A nanobody against the [ribosomal protein bS18]-alanine N-acetyltransferase of Asaia

The surface covered by the binder is a patchwork of strands, loops and helix, on which acidic and basic side chains lie among aromatic rings. It belongs to the [ribosomal protein bS18]-alanine N-acetyltransferase of Asaia, and the binder is a nanobody (VHH) that meets it through its three CDR loops. All structures and binding outcomes described here come from computation, not experiment.

Target sequence: MTALRIEPARPCHAAVCSAVHEACFPEAERWTRDAFHALLGTPGALGWLSLDGDQPRGLILVRQAGDEAEILTLGVHPACRRQGLARALLDHAVAFLAQRAVEALFLEVSTTNGAALALYACCGFRSCGLRKRYYPDGSDAQVLRHDLTSVIL

Starting binder: QVQLVESGGGLVQPGGSLRLSCAASGFTFDDYIVGWYRQAPGKQRELVARFNPAGGTYYADSVKGRFTISGDNAKNTVYLQMNSLKPEDTAVYYCNAPPFTVLAYRRGEDYWGQGTQVTVSS

Residues are numbered sequentially along each chain, not by an antibody scheme. Each variant is made from, and compared with, the best design so far, called the template.

1. The L103T variant's predicted grip on the target is looser than before. In the template, Leu103 of CDR3 rests against the target's Glu68, Glu70 and Phe106, and its backbone hydrogen-bonds to Glu70. The variant cannot be placed reliably, but a shorter, more polar threonine would probably cover less of this patch.

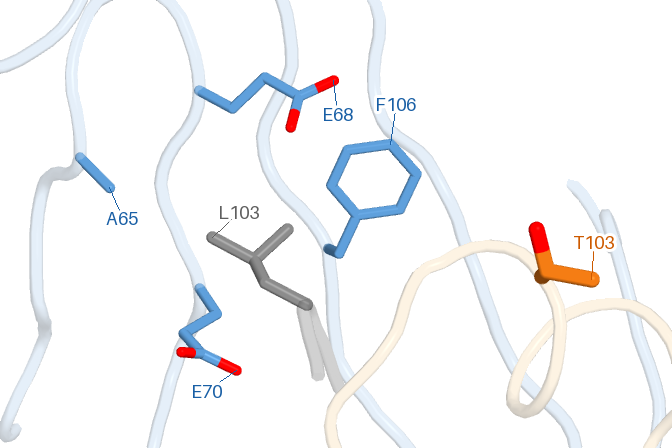
L103T overlaid on the template's pose near target Ala65, Glu68, Glu70 and Phe106, with the old side chain gray, the new one orange and target residues blue. Each close-up shows one of several predicted models, with close polar atoms joined by dashes; the text counts only contacts that most of the models share.

2. As a variant of the template, R106G is a weaker predicted binder. The binder's Arg106 forms a salt bridge with target Glu68 and lies against target Phe106, although it also approaches the like charge of Arg145. No dependable model of the new complex emerges; glycine has no side chain for either favorable contact and may also loosen CDR3.

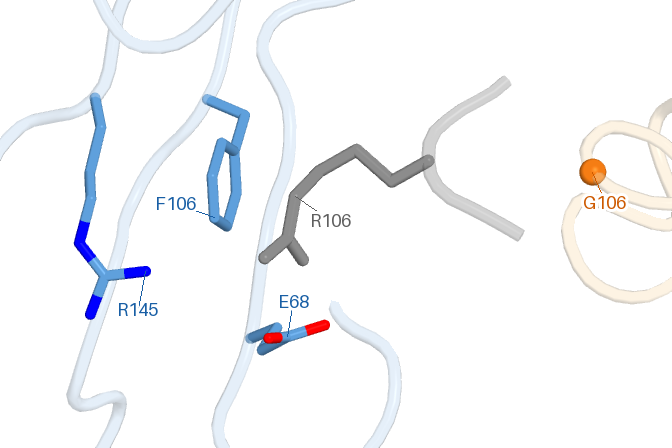
R106G overlaid on the template's pose, with target Glu68, Phe106 and Arg145.

3. The F100H variant shows reduced binding in the prediction. Phe100 of CDR3 sits against the target's Trp31. Histidine retains a ring, but a smaller and more polar one that is plausibly a poorer partner for tryptophan, though its actual placement is uncertain.

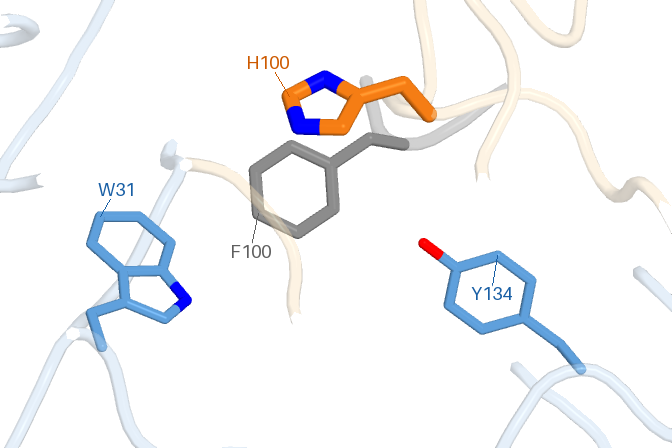
F100H, with target Trp31 and Tyr134.

4. Introduced into the template, R50G+A54R+F100L produces a predicted loss in binding. In CDR2, Arg50 hydrogen-bonds to the backbone of target Tyr134 and leans on Pro136, while Ala54 touches target Trp31 and shares a backbone hydrogen bond with Thr32. The mutations remove the Arg50 side chain and alter both Ala54 and Phe100 beside the tryptophan. The resulting pose is unreliable, and no single change can be blamed.

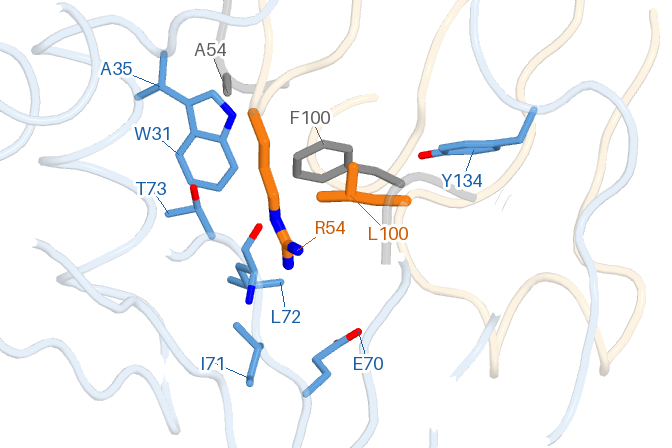
A54R and F100L overlaid on the template's pose, with target residues including Trp31, Ala35, Leu72 and Tyr134.

5. If L103V is introduced, binding is expected to weaken. Valine is hydrophobic like leucine, but shorter and branched closer to the backbone. Its contacts are unresolved, yet the result suggests that hydrophobicity alone is insufficient beside the target's Glu68, Glu70 and Phe106, and that reach or shape matters.

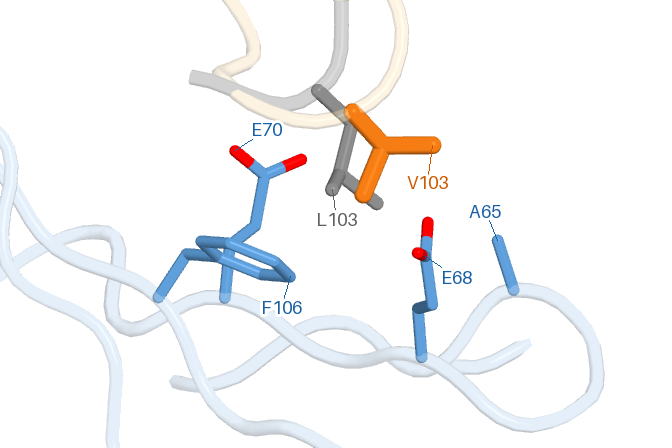
L103V overlaid on the template's pose, with target Ala65, Glu68, Glu70 and Phe106.

6. The T57G variant's modelled grip is looser than the template's. Thr57 of CDR2 only grazes the target's Ala28, and the variant has no well-defined binding position, so the contacts do not explain the loss.

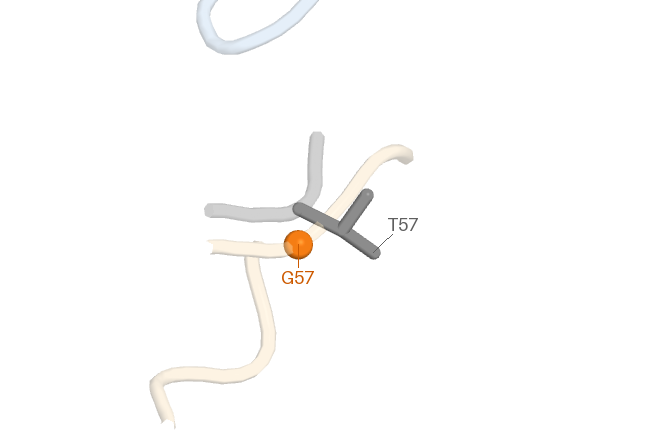
T57G, with no target residue near enough to be drawn.

7. As a variant of the template, R50P+Y58F+T101A is predicted to bind more weakly. The binder's Arg50 and Tyr58 both lie against target Pro136, and Thr101 of CDR3 meets target Glu70. Proline cannot replace the arginine's hydrogen bond to Tyr134, and the other mutations each remove a hydroxyl group. With no trustworthy pose, their shares of the loss are unknown.

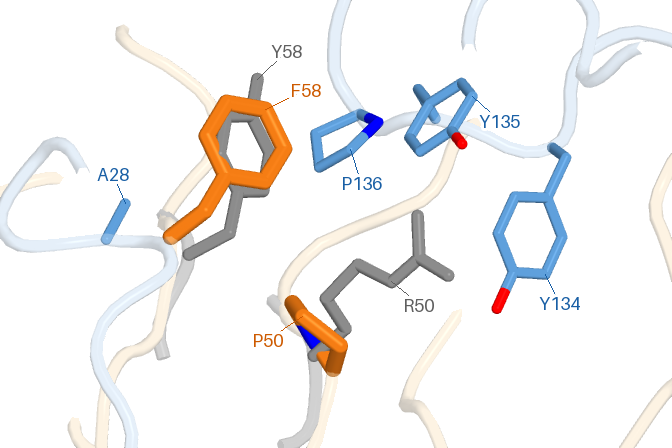
R50P and Y58F overlaid on the template's pose, with target Ala28, Tyr134, Tyr135 and Pro136.

8. The R50K+A54S+P99S variant shows reduced predicted binding. Lysine keeps the charge of Arg50 but not its flat guanidinium group, and serine at 54 brings a polar group toward target Trp31. Pro99 of CDR3, whose backbone hydrogen-bonds to target Arg131, gives way to a more flexible residue. Any of these could matter, and the complex is too uncertain to say which.

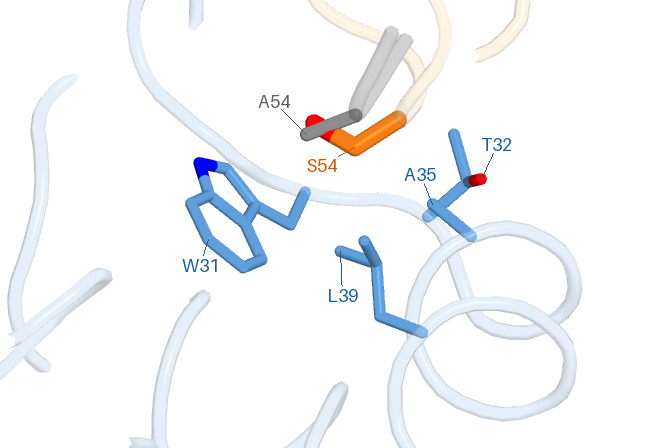
A54S overlaid on the template's pose, with target Trp31, Thr32, Ala35 and Leu39.

9. Introduced into the template, Y105R produces a computed loss in binding. Tyr105 of CDR3 lies across the target's Arg131 and Val143 and hydrogen-bonds to the backbone of Leu130. The arginine cannot be located with confidence, but it would presumably trade a well-fitted ring for a positive charge beside another.

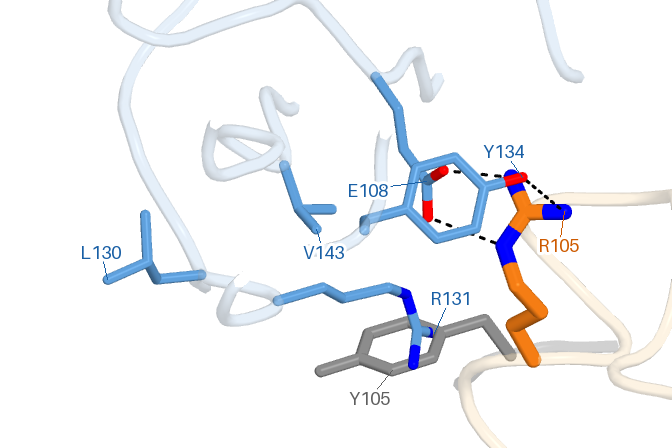
Y105R, with target Glu108, Leu130, Arg131, Tyr134 and Val143.

10. If L103F+Y105R+R106A is introduced, binding is predicted to weaken. The variant yields no credible pose. It repeats Y105R, already unfavorable alone, and removes the arginine that pairs with target Glu68, so it says little about phenylalanine at 103.

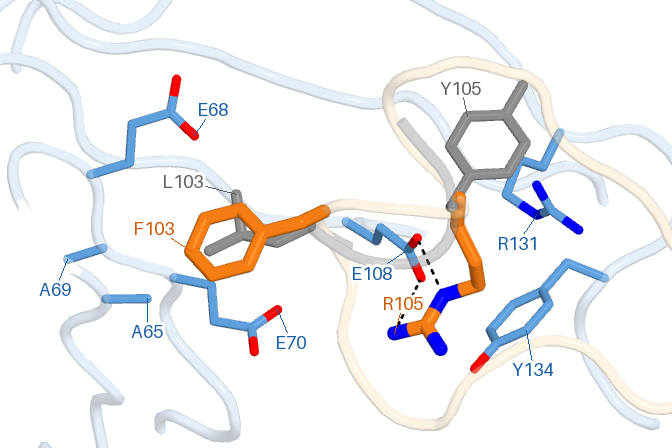
L103F and Y105R, with target residues including Glu68, Glu70, Glu108 and Arg131.

11. The T57D variant's expected grip is looser than before, and its position on the target is again unclear. Since glycine and aspartate both fare worse at a site of such marginal contact, the binder's Thr57 may help to shape CDR2.

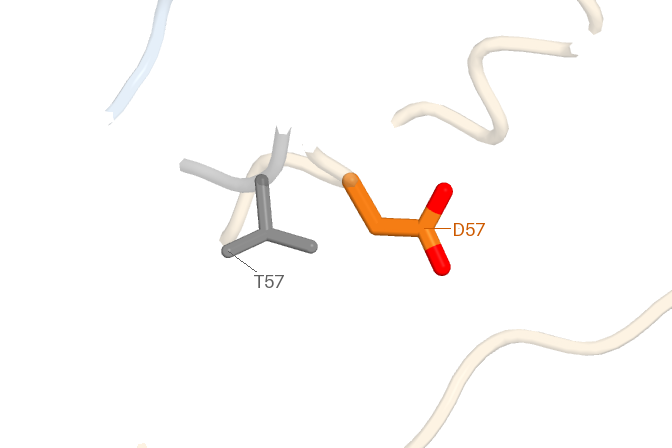
T57D, with no target residue within drawing range.

12. As a variant of the template, I33N is a stronger predicted binder. Ile33 of CDR1 simply rests against the target's Tyr134, whereas Asn33 hydrogen-bonds to it. Tyrosine offers polar as well as aromatic surface, and a small amide appears to suit the part presented here. I33N is carried forward into the template.

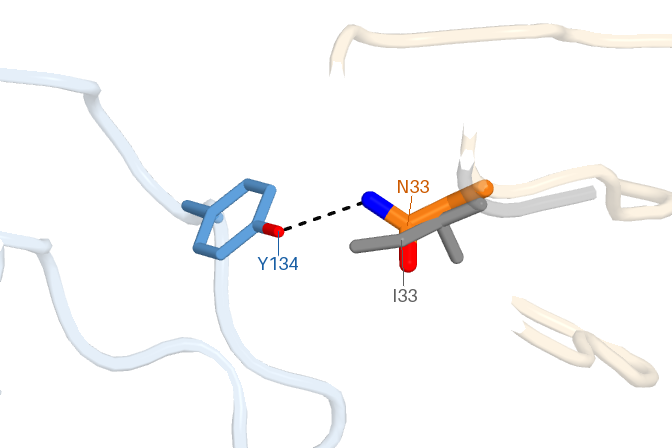
I33N, with target Tyr134.

13. The P99T variant shows greatly reduced binding in the model, and no reliable pose. The binder's Pro99 engages target Arg131 through its backbone, which threonine could also do in principle. The loss may therefore reflect the proline ring's role in restraining CDR3.

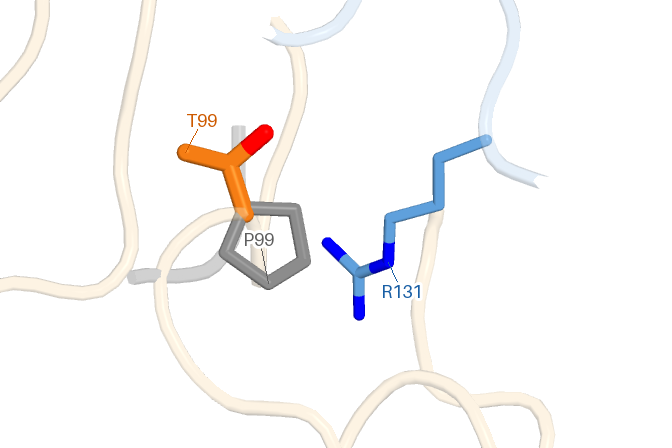
P99T, with target Arg131.

14. Introduced into the template, G56A produces a large predicted gain in binding. Gly56 of CDR2 scarcely reaches the target's Ala28 and Arg30, while Ala56 settles against Glu29. The added methyl group probably fills a small gap and may also steady the loop. G56A joins I33N in the template.

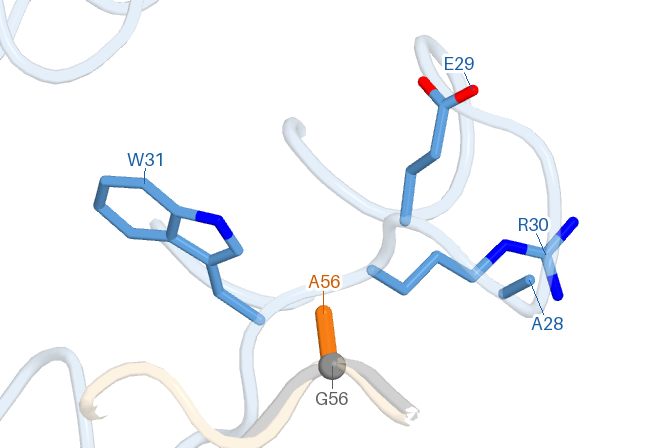
G56A, with target Ala28, Glu29, Arg30 and Trp31.

15. If L103M+Y105H+R106Y is introduced, binding is expected to weaken. Met103 keeps the backbone hydrogen bond and the leucine's contacts with target Glu68, Ala69 and Glu70, but loses Phe106. His105 still meets target Arg131, but gives up Val143 and the hydrogen bond to Leu130. Tyr106 replaces an arginine that has no salt bridge in this template; it retains target Phe106, escapes the charge of Arg145, and both touches Cys128 and hydrogen-bonds to its backbone. Elsewhere, the binder's Asn33 adds packing against Tyr134, and Val102 exchanges Glu108 for Glu70 and Val143. The losses seem to outweigh the gains, and the template is retained.

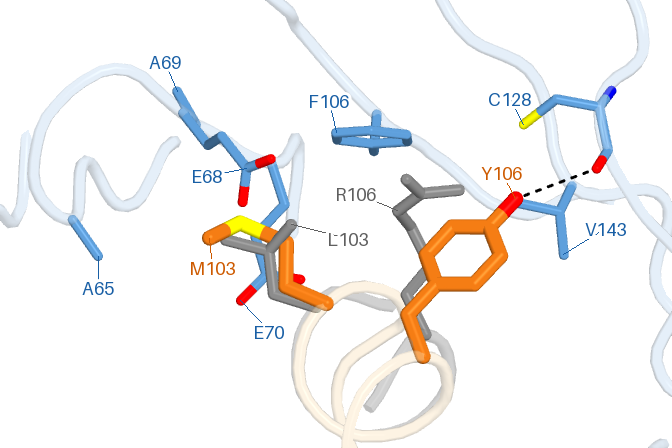
L103M and R106Y, with target residues including Glu68, Glu70, Phe106 and Cys128.

16. The L103K variant's computed grip is looser than the template's. Lys103 preserves the backbone hydrogen bond to target Glu70 but none of the leucine's packing against Glu68, Ala69, Glu70 and Phe106. Despite the two glutamates, it forms no salt bridge, which suggests that this position is better served by packing than by charge.

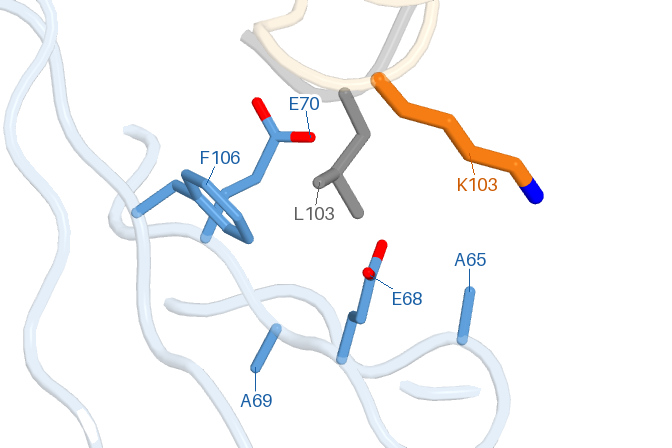
L103K, with target Ala65, Glu68, Ala69, Glu70 and Phe106.

17. As a variant of the template, A54F+P98I+L103Y is a stronger predicted binder. Phe54 keeps the alanine's contact with target Trp31 and its backbone bond to Thr32, and extends to Ala35, Leu39 and Leu72, a hydrophobic cluster well suited to an aromatic ring. In CDR3, Ile98 packs against target Tyr134, where Pro98 only brushed Arg131. Tyr103 retains the backbone bond to Glu70 but trades the leucine's packing for target Ala65. The binder's Thr57 also gains a backbone hydrogen bond with Ala28, and Val102 reaches Val143, while Phe100 leaves Trp31. The mutations cannot be credited separately, and all three enter the template.

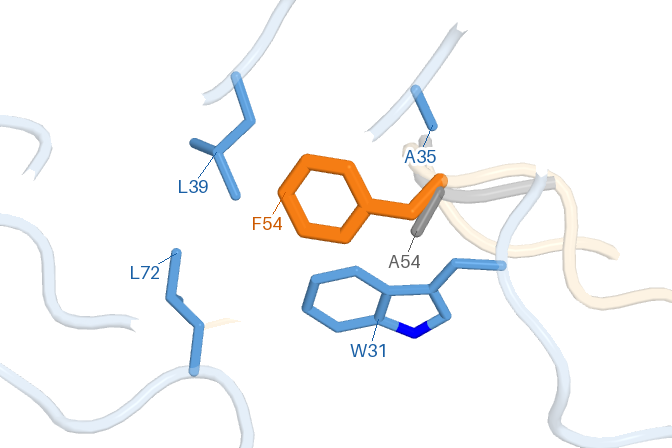
A54F, with target Trp31, Ala35, Leu39 and Leu72.

18. The P99F variant shows sharply reduced predicted binding. Phe99 keeps the backbone hydrogen bond to target Arg131, but further along CDR3 the binder's Arg107 loses its salt bridge with target Glu68. As with threonine, the likely cause is a change in loop conformation once the proline is gone. The template is unchanged.

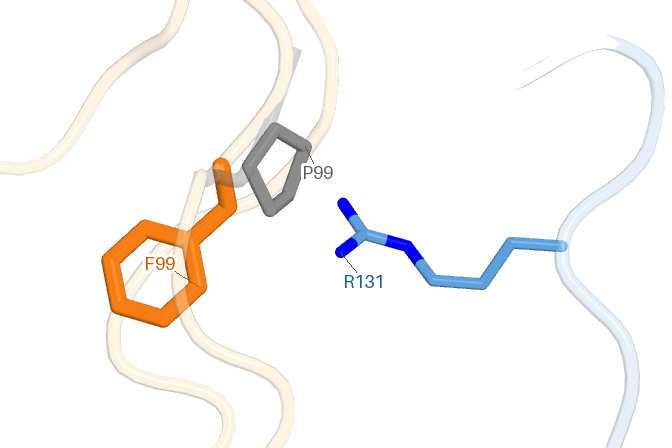
P99F, with target Arg131.

The best design overall is variant 17, which carries I33N+A54F+G56A+P98I+L103Y. It is predicted to bind far better than the starting nanobody, with a confidently modelled interface.

Final binder: QVQLVESGGGLVQPGGSLRLSCAASGFTFDDYNVGWYRQAPGKQRELVARFNPFGATYYADSVKGRFTISGDNAKNTVYLQMNSLKPEDTAVYYCNAIPFTVYAYRRGEDYWGQGTQVTVSS

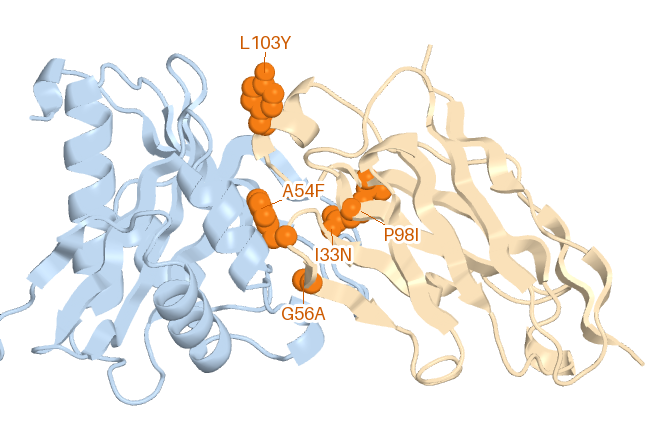
The final complex, with the target pale blue, the binder pale orange and the side chains that differ from the start as orange spheres.

The predictions favor a CDR3 anchored on the target's strands. The binder's Val102 and Tyr103 both hydrogen-bond to target Glu70 through their backbones, and the valine packs among Phe106, Leu107, Glu108 and Val143. Position 103 appears to want a sizeable uncharged side chain, either leucine or, alongside other mutations, tyrosine. Proline is favored at 99, tyrosine at 105 against target Arg131 and Val143, and arginines at 106 and 107 opposite Glu68.

Around the target's Tyr134 and Pro136, the models favor hydrogen bonds from Asn33 and Arg50, with packing from Leu47, Tyr58 and Ile98. At the edges, Asp31 pairs with target Arg63, and alanine is clearly preferred to glycine at 56, against Glu29. Phe54 occupies the hydrophobic cluster beside target Trp31, although its separate contribution is untested. The changes to avoid, on these predictions, are replacing Pro99 or Thr57, placing a short or positively charged residue at 103, putting histidine at 100 or arginine at 105, and removing the side chain at 106.